The site on the target, a DUF2190 family protein from Stomatobaculum longum, posed a problem of mixed chemistry. Nonpolar side chains on its strands and loops lay close to a lysine, small hydroxyl-bearing residues and exposed backbone, so a binder had to cover greasy surface while satisfying the polar groups beside it. All structures and binding effects described here were computed, not measured.

Target sequence: MTAMYEMRGEALDYKNETSADIKAGDIVTLGNKRIAVAGSDIDKNEVGAVHVTGVFAMPKKTASDVIAMGVPLFWDATGIALSGTVEAGYAAAASKAGELTVKVKLVG

Starting binder, a nanobody: QVQLQESGGGLVQPGGSLRLSCAASGSLSSFVIIGWYRQAPGKQRELVAAISLDGSTDYADSVKGRFTISRDNAKNTVYLQMNSLKPEDTAVYYCTALARRNLPPYWGQGTQVTVSS

Computed backbone of the complex, before any changes:
Amino acid sequence: MTAMYEMRGEALDYKNETSADIKAGDIVTLGNKRIAVAGSDIDKNEVGAVHVTGVFAMPKKTASDVIAMGVPLFWDATGIALSGTVEAGYAAAASKAGELTVKVKLVG
Amino acid sequence: QVQLQESGGGLVQPGGSLRLSCAASGSLSSFVIIGWYRQAPGKQRELVAAISLDGSTDYADSVKGRFTISRDNAKNTVYLQMNSLKPEDTAVYYCTALARRNLPPYWGQGTQVTVSS
Repeated sequence: MTAMYEMRGEALDYKNETSADIKAGDIVTLGNKRIAVAGSDIDKNEVGAVHVTGVFAMPKKTASDVIAMGVPLFWDATGIALSGTVEAGYAAAASKAGELTVKVKLVG
Repeated sequence: QVQLQESGGGLVQPGGSLRLSCAASGSLSSFVIIGWYRQAPGKQRELVAAISLDGSTDYADSVKGRFTISRDNAKNTVYLQMNSLKPEDTAVYYCTALARRNLPPYWGQGTQVTVSS
């Protein structure tokens, strides 16, 4: 057997190697591939937990975007976008044009 | 608690201009999005313009090229410059702001804009 159960994997240890402190609720990127949400404050050079599962309300990059439930979503620096290279997950509920946020189900 | 205060509304003839102001009781850097919505009688509130923390702007199609949203961080104020106004722009205009936290947006009390000959 080449794999053994380790943990549920709802949160991961994350080392803050950035030049700034991370605050609880901040969106962080994992390897420029996907996002996680900081579960606590993580000072620079410290290790803290980041959520890789769950549903979080996040700002839309473009408030006029119409997003249907289930649509794949991406993180674009300051907001959730309909395309991109950093995966956020998918829409947990629809978000109408003019709504400032979308509920994102993280891929985990 | 954040307070948003709109000003600059009024009566204007078609083709005219108005500048709306939204003064925030705190630093604008506390908000990831600040925007303007409008509501005409009997209609749903609709997005007019928004500006994000990084300065990116978004406009409704009906106002592109006529309206400009901007911010002055030193005065904690967001502006909506409205040019080439049409009767269809008549509405109550609301300032709204979304904080970094996952809270409902804050809303101002609104300012009336009437475009009429």

Numbering is sequential along each chain rather than by an antibody scheme, and residues belong to the binder unless marked as the target's. Initially, V32 and L98 rested on target P59, while I33, Y37, L98 and P105 gathered around target L100. D54 formed a salt bridge with target K61, and L47 and D58 met the target loop at A63 and S64. Each round modified the working design, the best found up to then.

Round 1 introduced T96→R, and predicted binding deteriorated relative to the starting design. This CDR3 threonine had only grazed target L100. With arginine, the complex could not be modelled reliably, so no contacts were available to explain the decline.

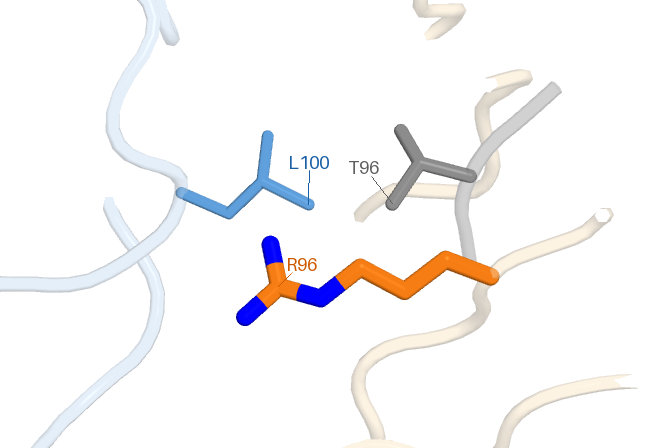
T96→R beside target L100, with the old side chain gray, the new one orange and target residues blue. Only one of the repeated predictions is pictured each time, with dashes for its possible hydrogen bonds; the description keeps to bonds found in a majority of the models.

In round 2, V32→Y was predicted to bind far better than the working design. The CDR1 valine had reached only target P59, whereas tyrosine also lay against target W75 and T78, and the broader cover of its ring probably helped. Elsewhere, R101 gained a salt bridge with target D26, although D54 came near the like charge of target D76. The substitution was carried forward.

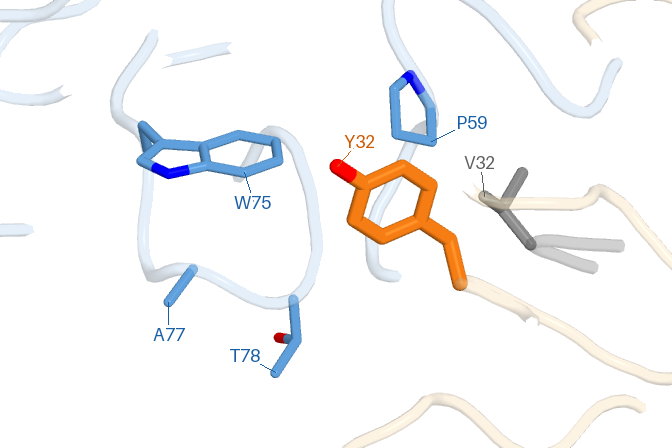
V32→Y with target P59, W75, A77 and T78.

Round 3 altered the binder by Y32→F, and its modelled grip stayed about as it was. Phenylalanine met the same target residues, P59, W75 and T78, suggesting that the ring mattered more than the hydroxyl. L47 slipped off target G98 at no evident cost. Tyrosine was retained.

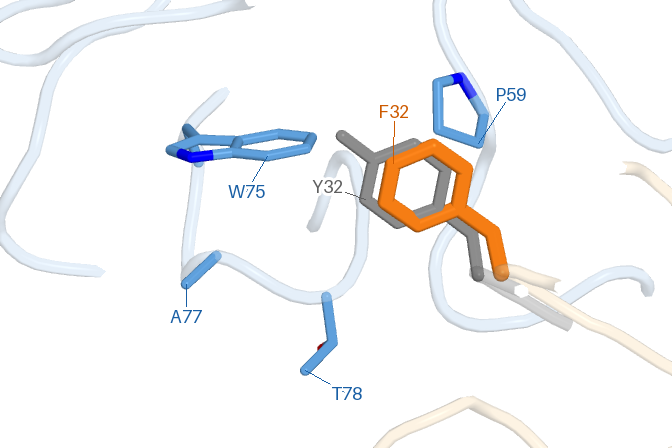
Y32→F with target P59, W75, A77 and T78.

Under S56→V in round 4, computed affinity went down. The CDR2 serine had scarcely reached target K61. Valine pressed against it, but D54 lost contact with target T78. A branched, nonpolar group may have been a poor neighbour for this charged patch, and serine was kept.

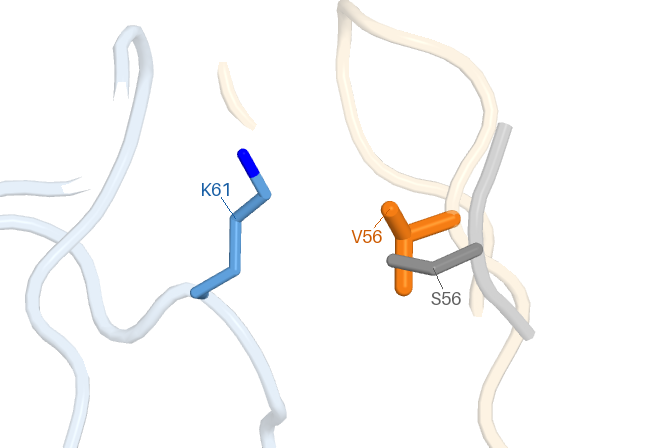
S56→V beside target K61.

Round 5 combined Y32→V, S52→M and P105→Q, which together gave a large boost in predicted binding. Position 32 again touched only target P59. In CDR2, where serine had just brushed target K61, methionine lay against both K61 and T78 of the target, plausibly because its flexible chain suited their hydrocarbon portions. Glutamine kept proline's contact with target L100.

The neighbours adjusted too. D54 gained a hydrogen bond to target T78 and moved away from target D76, R101 bonded to the backbone of target A24, and L103 reached target M58. L53 left target T78, and R101 left target K23. No single substitution could be credited, and the variant became the working design.

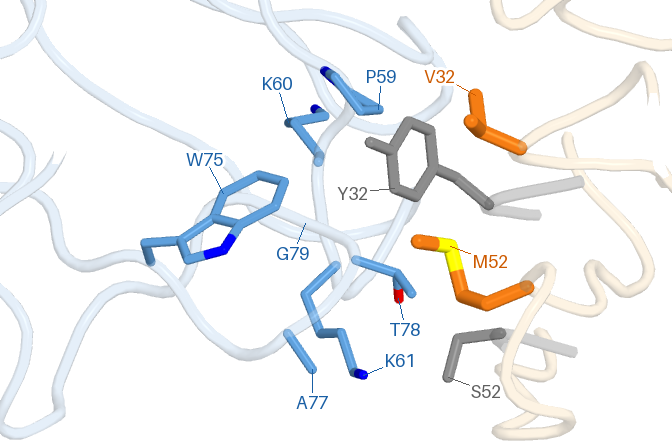
Y32→V and S52→M with target residues including P59, K61, W75 and T78.

In the model, M52→K in round 6 appeared to leave the binder far worse at binding. Lysine stayed against target K61 and hydrogen-bonded to its backbone, but gave up target T78. D54 lost both its salt bridge to target K61 and its hydrogen bond to target T78. A positive charge beside the target's own lysine probably disrupted this cluster, so methionine stayed.

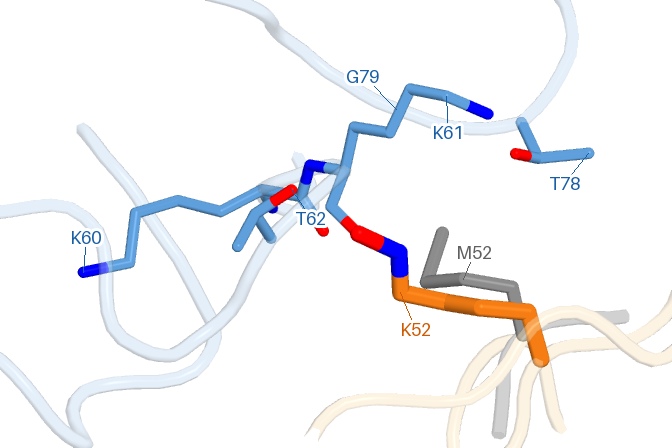
M52→K with target K60, K61, T62 and T78.

Round 7 introduced L98→T, R101→K and Q105→L, and predicted binding deteriorated sharply, with no dependable placement of the binder. L98 had spanned target P59, L100 and T101, R101 had engaged target A24 and D26, and Q105 had touched target L100. Shrinking the central leucine to a polar residue was a plausible cause, but the three effects could not be separated. None was kept.

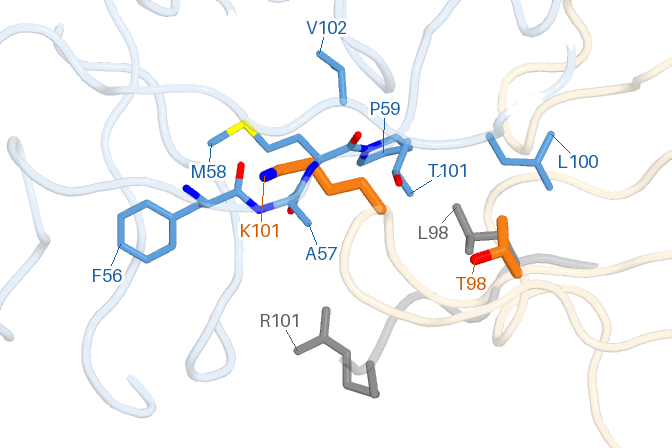
L98→T and R101→K, overlaid on the earlier design's pose, with target residues including P59, L100 and T101.

The round 8 variant, carrying I33→T, T96→A and L103→F, was predicted to bind far worse than the working design. Threonine at 33 still touched target L100, though with less nonpolar surface to offer, and alanine at 96 made no lasting contact. Phenylalanine met target A57, M58 and P59, as leucine had. Farther away, L47 lost target S64, M52 lost target T78 and D54 lost its hydrogen bond there, hinting at a shifted fit. The set was discarded.

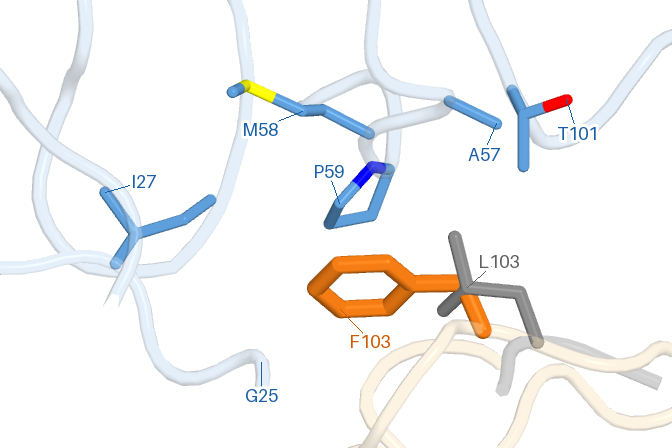
L103→F with target residues including A57, M58 and P59.

Round 9 altered CDR1 by S30→N, and the modelled grip was essentially unchanged. Neither small polar side chain engaged the target steadily, which presumably explained the indifference. Serine remained.

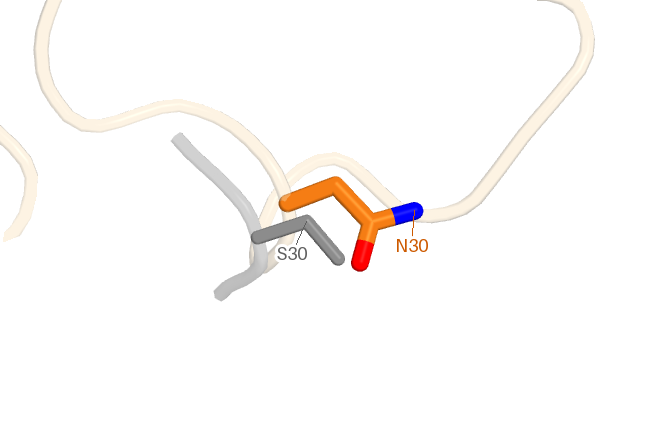
S30→N, with no target residue near enough to be drawn.

Under L53→Q in round 10, computed affinity held about steady. Although it lay between M52 and D54, this position made no persistent target contact with either a nonpolar or a polar side chain. Leucine was kept.

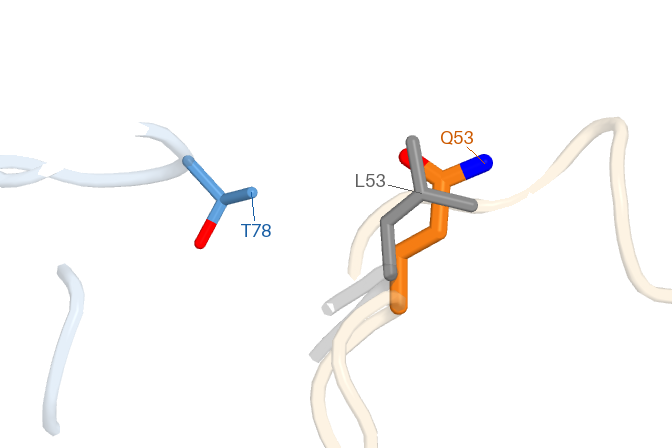
L53→Q near target T78.

The effect of V32→F in round 11 was to reduce predicted binding greatly. Phenylalanine added target T78 to valine's contact with target P59, but M52 lost both target K61 and T78, and D54 lost its hydrogen bond to the latter. An aromatic ring had been favourable here while position 52 was serine. Ring and methionine now seemed to compete for the same space, and valine was retained.

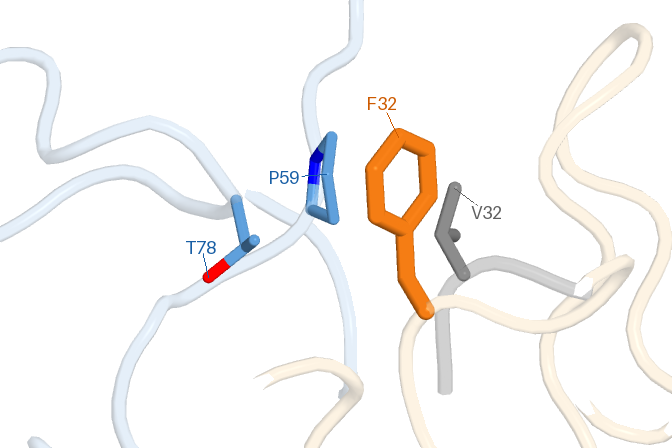
V32→F with target P59 and T78.

In round 12, T96→R appeared in the model to leave the binder better at binding. Where threonine had only skimmed target L100, arginine laid its long chain against it and hydrogen-bonded to the backbone of target G98. The same substitution had been unfavourable in round 1, before M52 and Q105 were present, so its benefit apparently depended on one or both. It was carried forward.

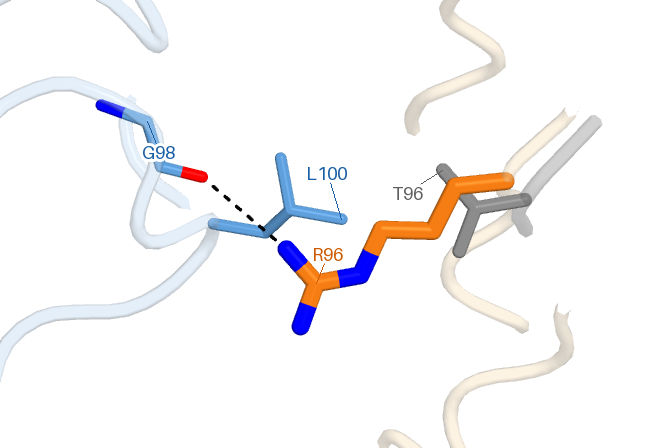
T96→R with target G98 and L100.

Round 13 introduced M52→Y, R96→T and P104→K, and predicted binding deteriorated greatly. Tyrosine kept target K61 and bonded to the backbone of target K61 and A63, but left target T78. D58 also lost target T62 and its bond to the backbone of target A63. Threonine forfeited both of arginine's partners, while position 104 stayed clear of the target throughout. The losses around 52 and 96 probably both contributed, and the variant was dropped.

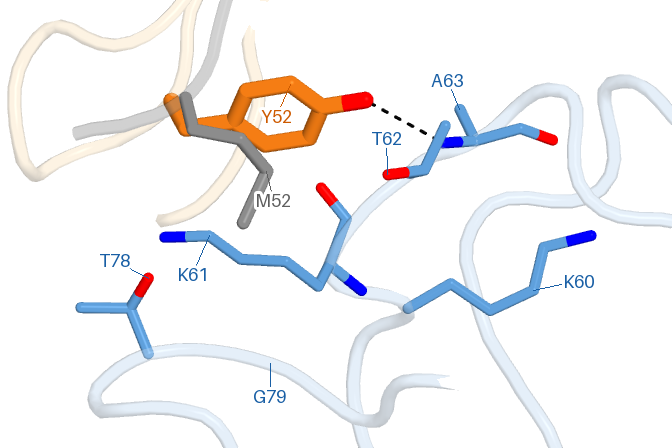
M52→Y with target residues including K61, T62, A63 and T78.

In round 14, S56→D was predicted to bind about as well as the working design. Aspartate turned serine's marginal contact with target K61 into closer packing and a salt bridge. Since D54 already paired with that lysine, a second acid may have added too little to repay its loss of surrounding water. Serine stayed.

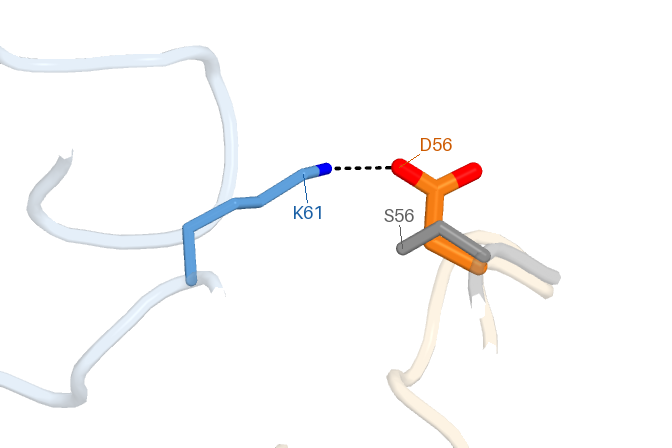
S56→D beside target K61.

Round 15 altered the binder by M52→K, D54→S and R96→Y, and its modelled grip loosened drastically, leaving no trustworthy arrangement of the complex. The set removed the methionine and aspartate that had held target K61 and T78, and the arginine that had held target G98 and L100. M52→K had been damaging alone, but the share of the other two was unknown. None was adopted.

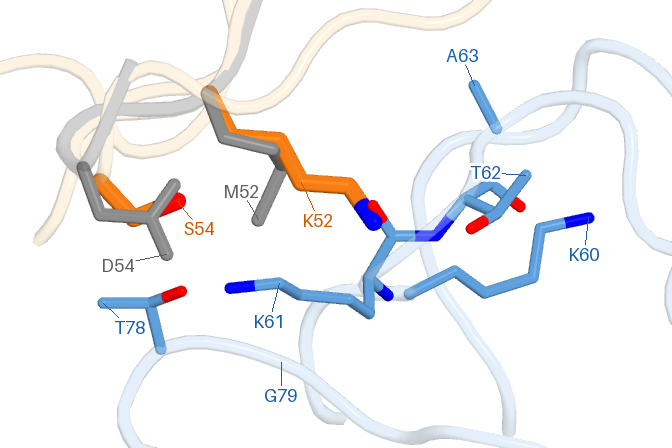
M52→K and D54→S, overlaid on the earlier design's pose, with target residues including K61 and T78.

Under R100→I in round 16, computed affinity showed no real change. Neither side chain at this CDR3 position touched the target consistently, so even removing a charge seemed immaterial. Arginine was retained.

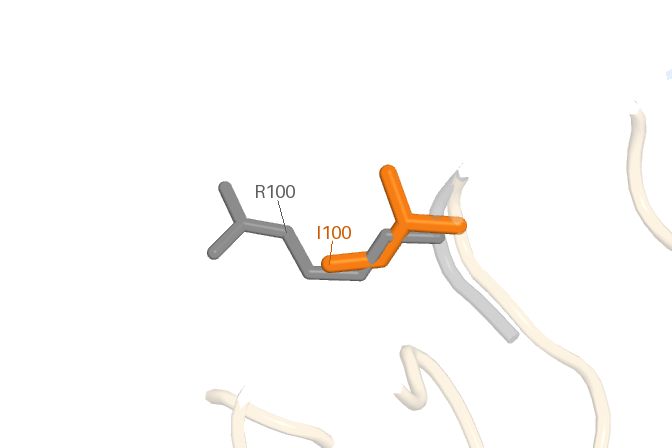
R100→I, with no target residue near enough to be drawn.

The joint effect of I34→L, R96→T and Q105→P in round 17 was a large reduction in predicted binding. Position 34 made no stable target contact before or after. Threonine lost the bond to target G98 and barely reached target L100, which proline still touched as glutamine had. L103 came away from target A57, M58 and P59, perhaps because proline reshaped CDR3, though this was not isolated. The variant was rejected.

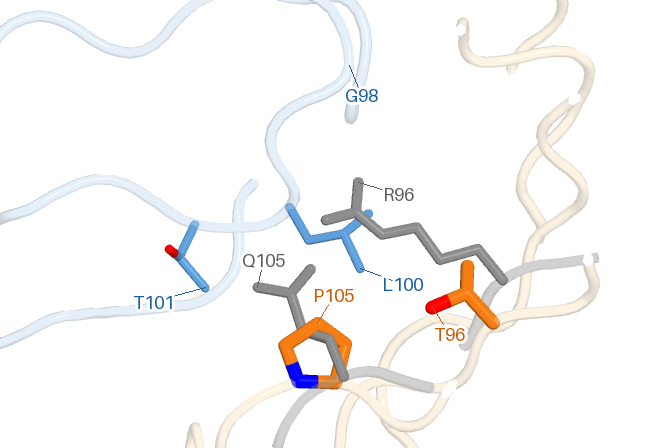
R96→T and Q105→P with target G98, L100 and T101.

The best design overall was that of round 12, which differed from the start by S52→M, T96→R and P105→Q. It was predicted to bind far better than the start, with a confidently modelled interface.

Final binder sequence: QVQLQESGGGLVQPGGSLRLSCAASGSLSSFVIIGWYRQAPGKQRELVAAIMLDGSTDYADSVKGRFTISRDNAKNTVYLQMNSLKPEDTAVYYCRALARRNLPQYWGQGTQVTVSS

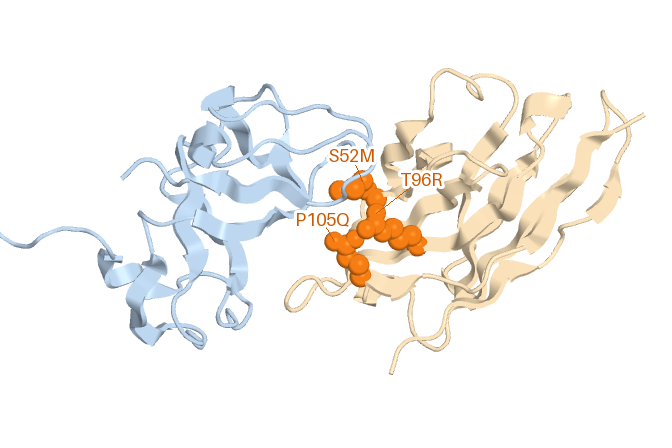
The final complex, with the target pale blue, the binder pale orange and side chains that differ from the start as orange spheres.

The predictions favoured aliphatic cover of the target's nonpolar patch, with V32, L98 and L103 around target P59, and I33 and L98 against target L100. Q105 also bordered that leucine, and with Q105 and M52 present, arginine was preferred at 96, where it joined Y37 in bonding to the backbone of target G98. At target K61 and T78, the favoured pair was a flexible, uncharged methionine at 52 and an acid at 54. L47 and D58, never varied, supplied packing and hydrogen bonds at target A63 and S64.

The single substitutions tried at 30, 53 and 100 made little difference, as did an extra acid at 56. The predictions argued against lysine at 52, valine at 56 and an aromatic ring at 32 alongside M52. Combinations that made I33 or L98 smaller and more polar also fared poorly, although neither change was tested alone.